# Mutating a nanobody against a MobA/VirD2-like nuclease domain

The target is a MobA/VirD2-like nuclease domain-containing protein from Halalkalicoccus.

Target sequence: MHGDARDTIYKTDYADDAGTEKLTNYLQHDQQAIRDRTGRPMSKKEIEQFNEKAAGKRNRHIIISPRDHGERSDEDLDRATRRYMRDMTEERPTADYVYSVHDDKENGRDVHIAMTANDKTDLAMYPDDIERERKRAHETYLEYGRDRTRENEQELQQEQQNERTRGHGRGR

Starting nanobody, numbered sequentially along the chain: QVQLQESGGGLVQAGGSLRLSCAASGNTSSIYFMGWYRQAPGKEREFVAGIDDVGTSYADSVKGRFTISRDNAKNTVYLQMNSLKPEDTAVYYCAAFKISTAEQYWGQGTQVTVSS

Predicted structure:
């Protein structure tokens, strides 16, 4: 197991000077949706509302570059991100976040997360917290995302095929 | 195509409780998220609570007061709303999202009014 945890890059810092548009503008990347905690692509108005909530606050930006960049779909990364952030914010009750998956040719795929909170202590991360979260993110992205997305795709394809071939109008 | 039917709204005094229900029907097989949003008059729609394939989520303003649950056999989610405040007055909308198509389905809404 030595070396596996160091395959995951976890970078975070406070996102000072958040004009609200500046915070989510960092998340925007060609073709990539900004998604809320439910995994849903956010509308322009919803992005504006998040930026308004974040305005004038000390916010946090997190970048996670998980192991196996090229082997994972966007759906793998979306699912793993939602699970990771649910666990990460369990004890941060005023925290809210949005995220996007970036396709960075130099570093492969990574996930960018913007966090805001009404109580700024819900955004605090000290060096020991950051290392703990890197390891937890590593385990979550390694275990949770890769296999489930492939299974879900196979199940969806089978359901679509079944619906097409199950037509009860075969002279029935 | 998915149809969502909300029920359980009404008028209640502050401090009271209500339970909302939302039943999904139609092609429900790839729904990964079901949950509740609300919209007060003159305000934007906001997230309240949801269940997806990784767990539950709550807006800060309702955490500790509202509880979402799901009956998978009935494709139904419930929102137990306790300790209601006048600020909770809104139309509550059920929502369901599908995984691969990013399709979003919304109910017609049910009115919740909390009097002081």
């Amino acid at each position: 197991m030595h070396g596996d945890a160091r395959d995951t890059i976890y970078k975070t810092d406070y996102a000072d000077d958040a004009g609200t548009e500046k915070l989510t503008n960092y998340l925007q990347h060609d073709q990539q949706a900004i998604r809320d905690r439910t995994g849903r692509p956010m509308s322009k108005k919803e992005i504006e509302q998040f930026n308004e909530k974040a305005a004038g606050k000390r916010n946090r930006h997190i970048i996670i570059s998980p192991r196996d960049h090229g082997e994972r779909s966007d759906e793998d990364l979306d699912r793993a991100t939602r699970r990771y952030m649910r666990d990460m914010t369990e004890e941060r009750p005023t925290a809210d976040y949005v995220y996007s998956v970036h396709d960075d040719k130099e570093n492969g795929r990574d996930v960018h997360i913007a966090m805001t909170a009404n109580d700024k202590t819900d955004l605090a991360m000290y060096p020991d917290d950051i290392e703990r979260e890197r390891k937890r993110a590593h385990e979550t992205y390694l275990e949770y995302g890769r296999d489930r997305t492939r299974e879900n795709e196979q199940e969806l394809q089978q359901e679509q095929q079944n619906e097409r071939t199950r037509g009860h109008g075969r002279g029935r | 195509q998915v149809q969502l039917q909300e029920s359980g709204g009404g008028l209640v005094q502050a401090g009271g409780s209500l339970r909302l229900s939302c039943a999904a029907s139609g092609n429900t097989s790839s729904i990964y998220f079901m949950g509740w949003y609300r919209q007060a008059p003159g305000k934007e729609r906001e997230f309240v609570a949801g269940i997806d394939d990784v767990g539950t989520s709550y807006a800060d303003s309702v955490k500790g007061r509202f509880t979402i649950s799901r009956d998978n056999a009935k494709n139904t989610v419930y929102l137990q709303m306790n300790s209601l405040k006048p600020e909770d007055t809104a139309v509550y909308y059920c929502a369901a999202f599908k995984i691969s198509t990013a399709e979003q389905y919304w109910g017609q809404g049910t009115q919740v009014t909390v009097s002081s």

All structures and outcomes here are computed rather than measured, with each effect resting on a structure prediction model's interface score.

## Y58F and A102S

The binder's Y58, in CDR2, hydrogen-bonds through its backbone to target R37, while A102, in CDR3, has no steady contact. What do Y58F and A102S do?

They are expected to help, and this mutant becomes the parent sequence. F58 keeps the backbone bond, which needs no ring hydroxyl, and S102 rests against target P41. That added contact may explain the gain, though neither mutation is tested alone.

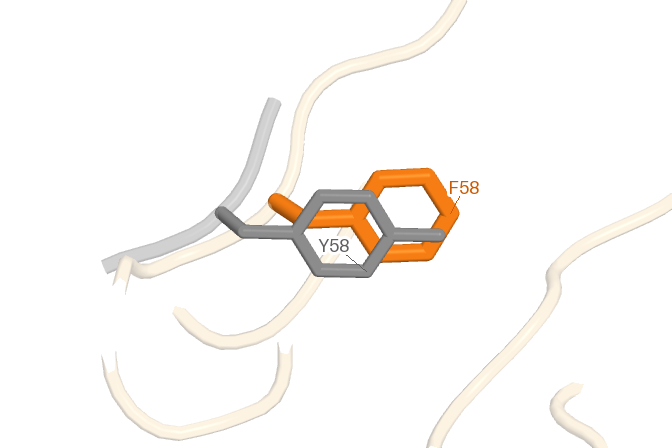
Y58F, with the old side chain gray and the new one orange; target residues, blue in other close-ups, are too distant to appear. Only one of the repeated predictions is pictured each time, with dashes for its possible hydrogen bonds; the description keeps to bonds found in a majority of the models.

## T28I and Y32N

In CDR1, T28 has no lasting contact, while Y32 hydrogen-bonds to the backbone of target T38 and leans on target R82. How do T28I and Y32N fare?

The mutant is far inferior by the score and cannot be placed confidently on the target. Asparagine may be too short to replace tyrosine's contacts in this pose.

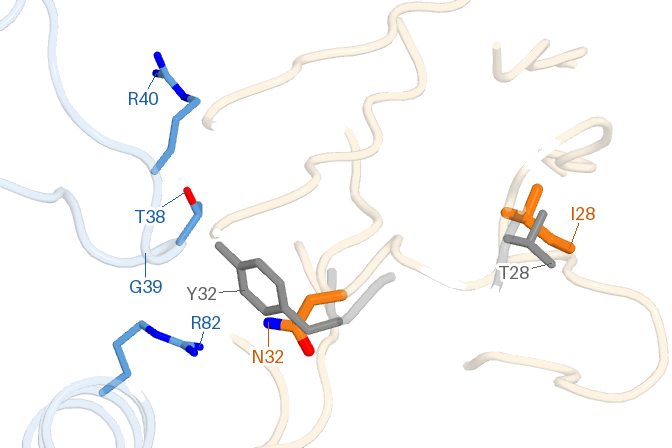
Y32N and T28I, with target T38, G39, R40 and R82.

## D52Q, G55Q and T56W

CDR2's D52 forms a salt bridge with target R82, and its neighbours G55 and T56 graze target R86. What follows from D52Q, G55Q and T56W?

They are expected to hurt badly, and no reliable pose emerges. Losing the negative charge could be responsible, as could crowding from the larger side chains.

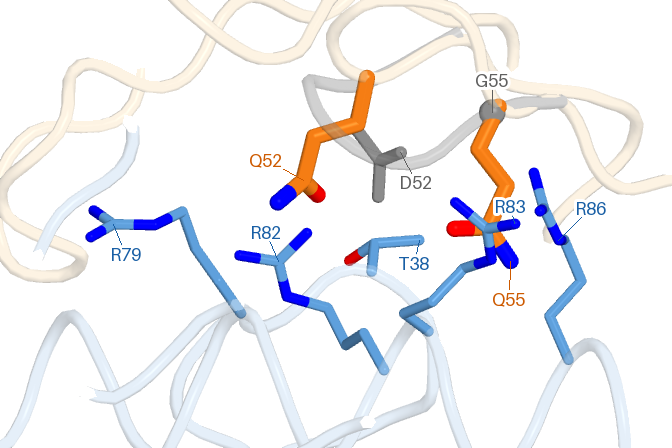
D52Q and G55Q, with target R79, R82, R83 and R86.

## D53G and S100L

The binder's D53 lies against target R79 and pairs with target R82; binder S100 only brushes target E75. What happens with D53G and S100L?

By the score, the result is far inferior, and its placement is uncertain. Glycine removes a salt bridge and may loosen CDR2, while leucine may be poorly suited to a charged neighbour.

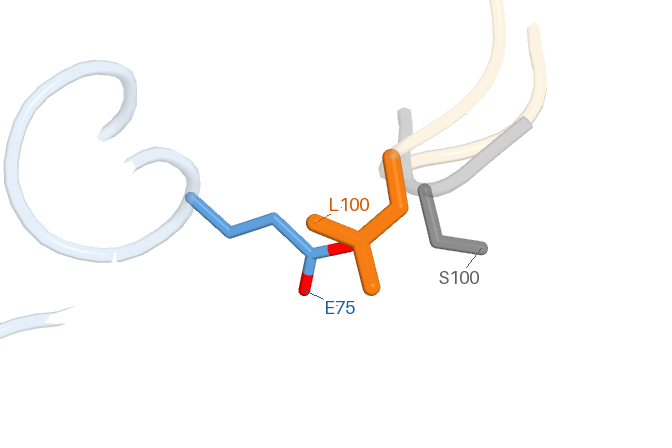
S100L beside target E75.

## V54D, S100N and Q104M

The binder's V54 nestles among target R79, R82, R83 and Y144, its backbone bonded to R86. In CDR3, S100 skims target E75 and Q104 contacts target R40. How do V54D, S100N and Q104M compare?

A large loss is expected, with no dependable pose. Aspartate might seem to suit an arginine cluster, but the arginines' hydrocarbon stems and the tyrosine ring may prefer a nonpolar partner.

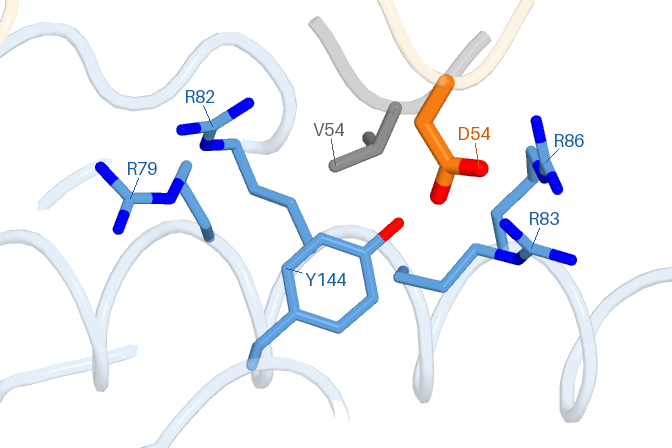
V54D among target R79, R82, R83, R86 and Y144.

## S57E, I99H and S100Y

The binder's S57 hydrogen-bonds to target R37. Its I99 sits against target E75, which binder S100 hardly reaches. What comes of S57E, I99H and S100Y?

This mutant is superior by the score and becomes the parent sequence. E57 forms salt bridges with target R37 and R86, H99 stays against target E75, and Y100 spreads over target R35, E75 and D78. Binder D52 also pairs with target R86, and binder Y32 bonds to the backbone of target G39, although CDR2 loses some backbone bonds. Better charge matching and broader packing plausibly both contribute.

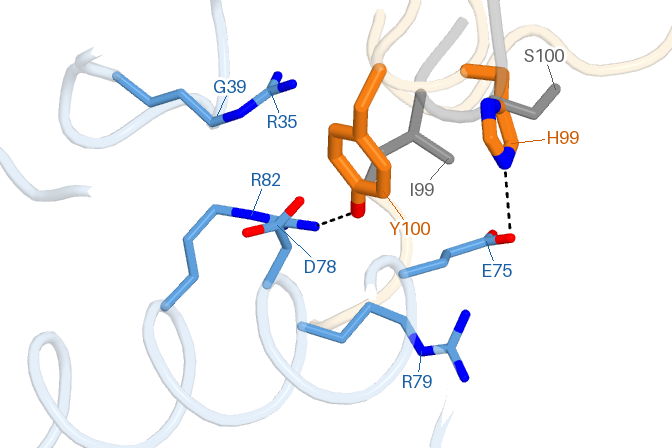
I99H and S100Y, with target R35, E75 and D78.

## T56P, F97M and Y100F

The backbone of binder T56 now bonds to target R86. In CDR3, F97 rests on target R40, and Y100 on target R35, E75 and D78. What is the effect of T56P, F97M and Y100F?

They are expected to hurt greatly, leaving the pose unresolved. Proline could distort CDR2, and losing the ring at 97 or the hydroxyl at 100 may add to the cost.

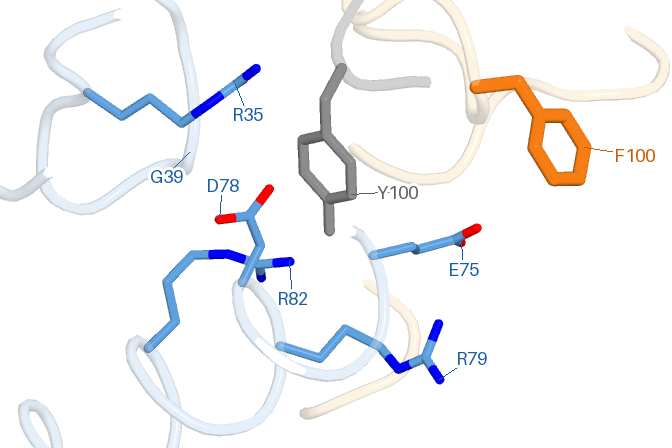
Y100F, with target R35, E75 and D78.

## G55D, E57Y and Y100W

Binder G55 lightly touches target R86, binder E57 bridges target R37 and R86, and binder Y100 covers target R35, E75 and D78. Where do G55D, E57Y and Y100W lead?

The mutant is much inferior by the score, without a trustworthy pose. An acid at 55 may not replace the one at 57, and the larger side chains may not fit.

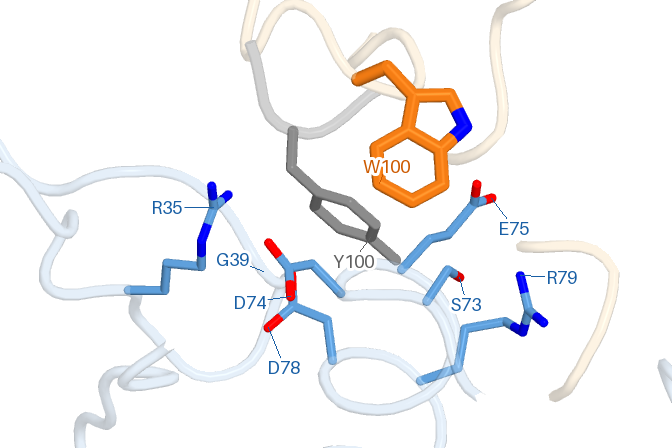
Y100W near target R35, D74, E75 and D78.

## Y32D, D53T and V54T

Binder Y32 bonds to the backbone of target T38 and G39 and contacts R82. Binder D53 pairs with target R82 but lies near the like-charged E75, and binder V54 sits among the target's arginines and Y144. Do Y32D, D53T and V54T help or hurt?

They are expected to hurt substantially. In a shifted pose, D32 forms salt bridges with target R79 and R82, T53 only grazes target R79 and Y144, and T54 hydrogen-bonds to target R86. The new polar contacts apparently cannot make up for the original arrangement around target R82.

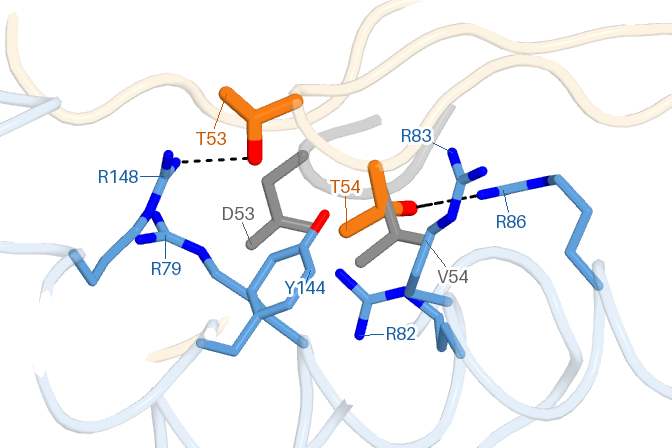
V54T and D53T, with target R79, R82, R83, R86 and Y144.

## D52N, Y100S and E103K

The binder's D52 pairs with target R82 and R86, its Y100 lies across target R35, E75 and D78, and its E103 has no steady partner. What about D52N, Y100S and E103K?

The score rates this mutant far inferior. The binder moves, leaving N52 scarcely touching target R37 and R82. S100 hydrogen-bonds to target E75 and E155, while K103 remains unengaged. Asparagine resembles aspartate in shape, so the missing charge is a likely contributor, alongside the lost ring.

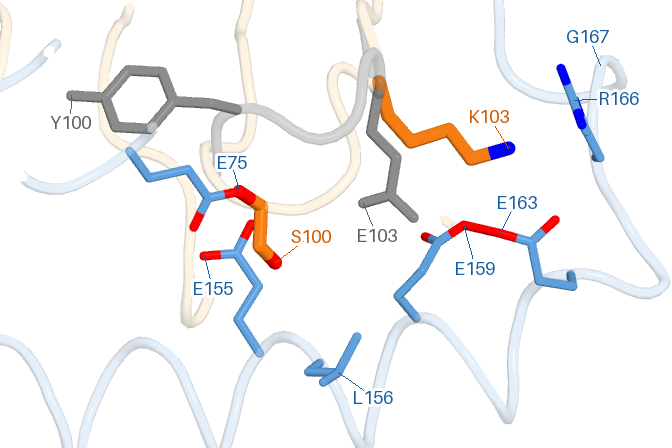
Y100S and E103K, with target E75, E155 and E159.

## E57A, Y100W and Q104Y

Binder E57 pairs with target R37 and R86. In CDR3, Y100 meets target R35, E75 and D78, and Q104 meets target R40. How does the design respond to E57A, Y100W and Q104Y?

The mutations are expected to hurt severely, and the model finds no convincing placement. Alanine cannot form salt bridges, and the bulkier rings may crowd CDR3.

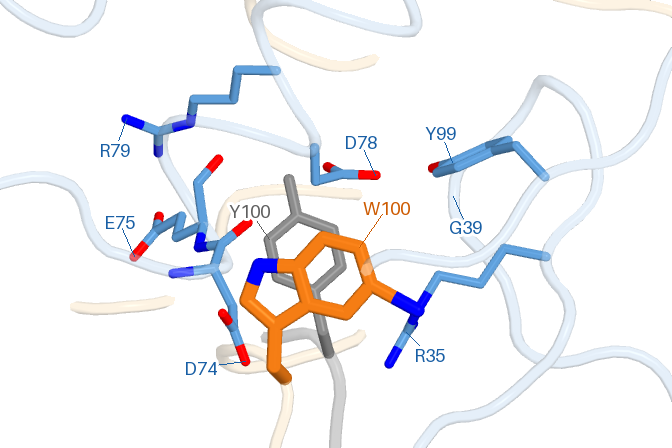
Y100W, with target R35, E75, D78 and R79.

## D52N, D53T and V54W

The binder's D52 and D53 both pair with target R82, and its V54 fits against target R79, R82, R83 and Y144. What do D52N, D53T and V54W bring?

The result is far inferior by the score, with no clear pose. Neutralizing both acids probably weakens the predicted hold on target R82, and tryptophan may overfill valine's space.

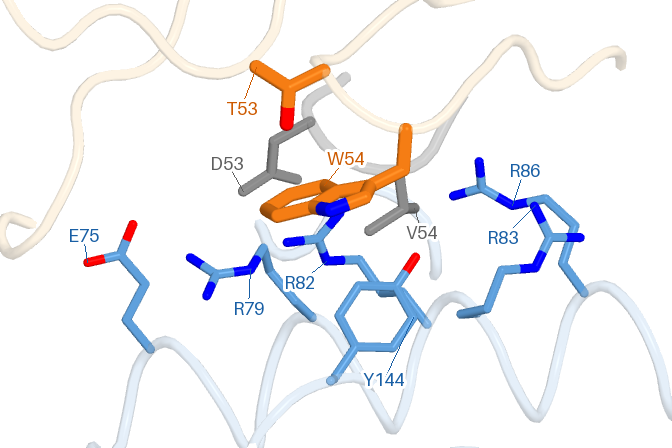
V54W and D53T, with target R79, R82, R83 and Y144.

## E57Q, H99K and Y100K

Binder E57 bridges target R37 and R86. In CDR3, H99 touches target E75, and Y100 spans target R35, E75 and D78. How do E57Q, H99K and Y100K turn out?

They are expected to help, making this the new parent sequence. The pose shifts: K100 lies against target G39 and forms a salt bridge with D78, despite the nearby positive R82. Q57 keeps only glancing contacts and K99 has no steady one. Binder Y37 and F58 gain hydrogen bonds to target R40 and R37, respectively. These gains may offset the lost bridges at 57, which are evidently dispensable here.

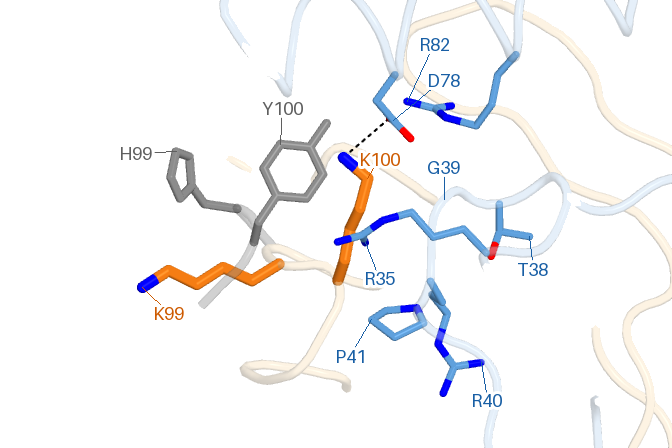
Y100K and H99K, with target G39, D78 and R82.

## Y32L and G55I

The binder's Y32 now only brushes target T38 and R40, and its G55 just reaches target R86. What changes with Y32L and G55I?

By the score, the mutant is much inferior. L32 meets target G39 and I55 presses on target R82, R83 and R86. The binder shifts, gaining salt bridges but losing framework contacts with target R37, R40 and Q49. Added bulk at 55 may tip the framework away.

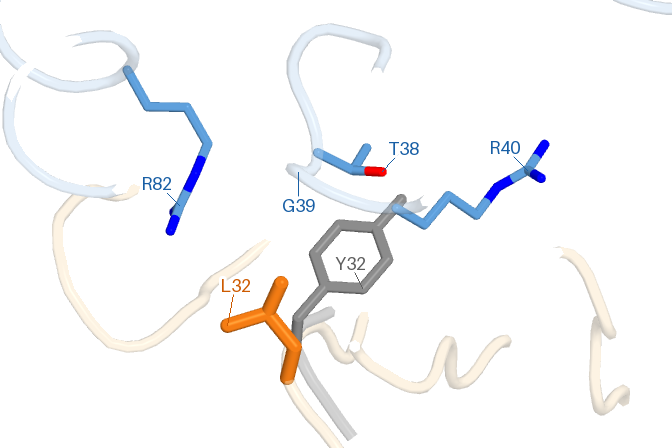
Y32L, with target T38, G39, R40 and R82.

## F33W, V54Y and F97K

Binder F33 skims target T38, binder V54 occupies the target's arginine cluster by Y144, and binder F97 lies on target R40. What results from F33W, V54Y and F97K?

They are expected to hurt heavily, and the pose is uncertain. Tyrosine may be too large at 54, and lysine could repel target R40.

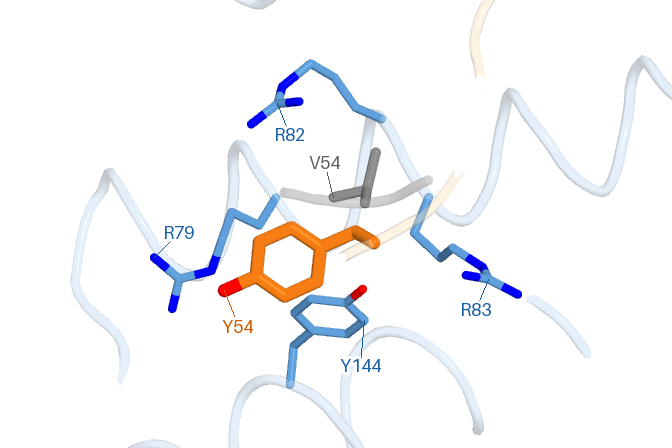
V54Y among target R79, R82, R83 and Y144.

## T28I and Y32N on the current parent sequence

The binder's T28 still lacks a steady contact, and its Y32 grazes target T38 and R40. What do T28I and Y32N do in this setting?

The score is about unchanged, and the parent sequence stays. I28 remains unengaged and N32 lightly touches target T38 and R82. A shifted pose trades framework contacts for bonds from binder G55 and K99. The same pair was very costly earlier, perhaps because Y32 then contributed more to the interface.

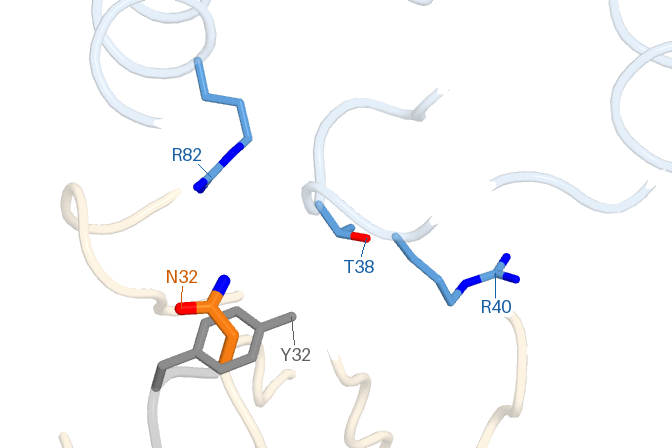
Y32N, with target T38, R40 and R82.

## What the predictions favor

The best design carries S57Q, Y58F, I99K, S100K and A102S. It is far superior to the start by the score, with a moderately confident predicted interface.

Final sequence: QVQLQESGGGLVQAGGSLRLSCAASGNTSSIYFMGWYRQAPGKEREFVAGIDDVGTQFADSVKGRFTISRDNAKNTVYLQMNSLKPEDTAVYYCAAFKKKTSEQYWGQGTQVTVSS

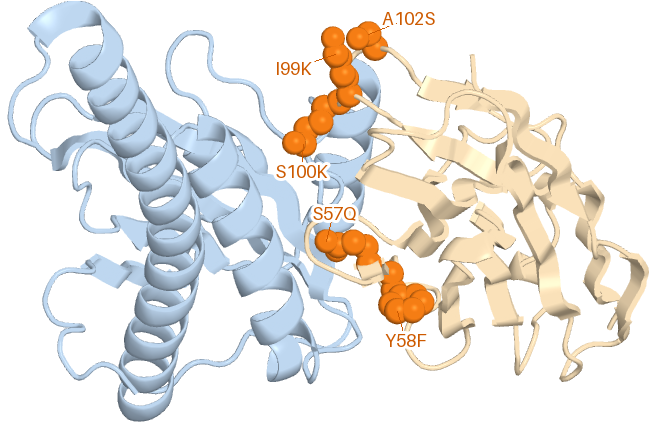
The final complex, with the target pale blue, the binder pale orange and side chains that differ from the start as orange spheres.

The predictions favor a compact, acidic CDR2 against the target's arginine-rich helix. Binder D52 and D53 pair with target R82, the small nonpolar V54 fits among target R79, R82, R83 and Y144, and binder T56 hydrogen-bonds to target R86.

Along the target's R37 to P41 loop, they favor the binder's aromatic Y37, F47 and F97, a backbone bond from position 58, and polar Q104. Binder position 100 suits a long side chain that reaches target D78, with lysine in the best design. What positions 32 and 57 need appears to depend on the pose.

They argue against neutralizing binder 52 or 53, making 54 polar or bulky, and replacing G55 or F97. Since every mutant combines mutations, each warning is an inference about its position.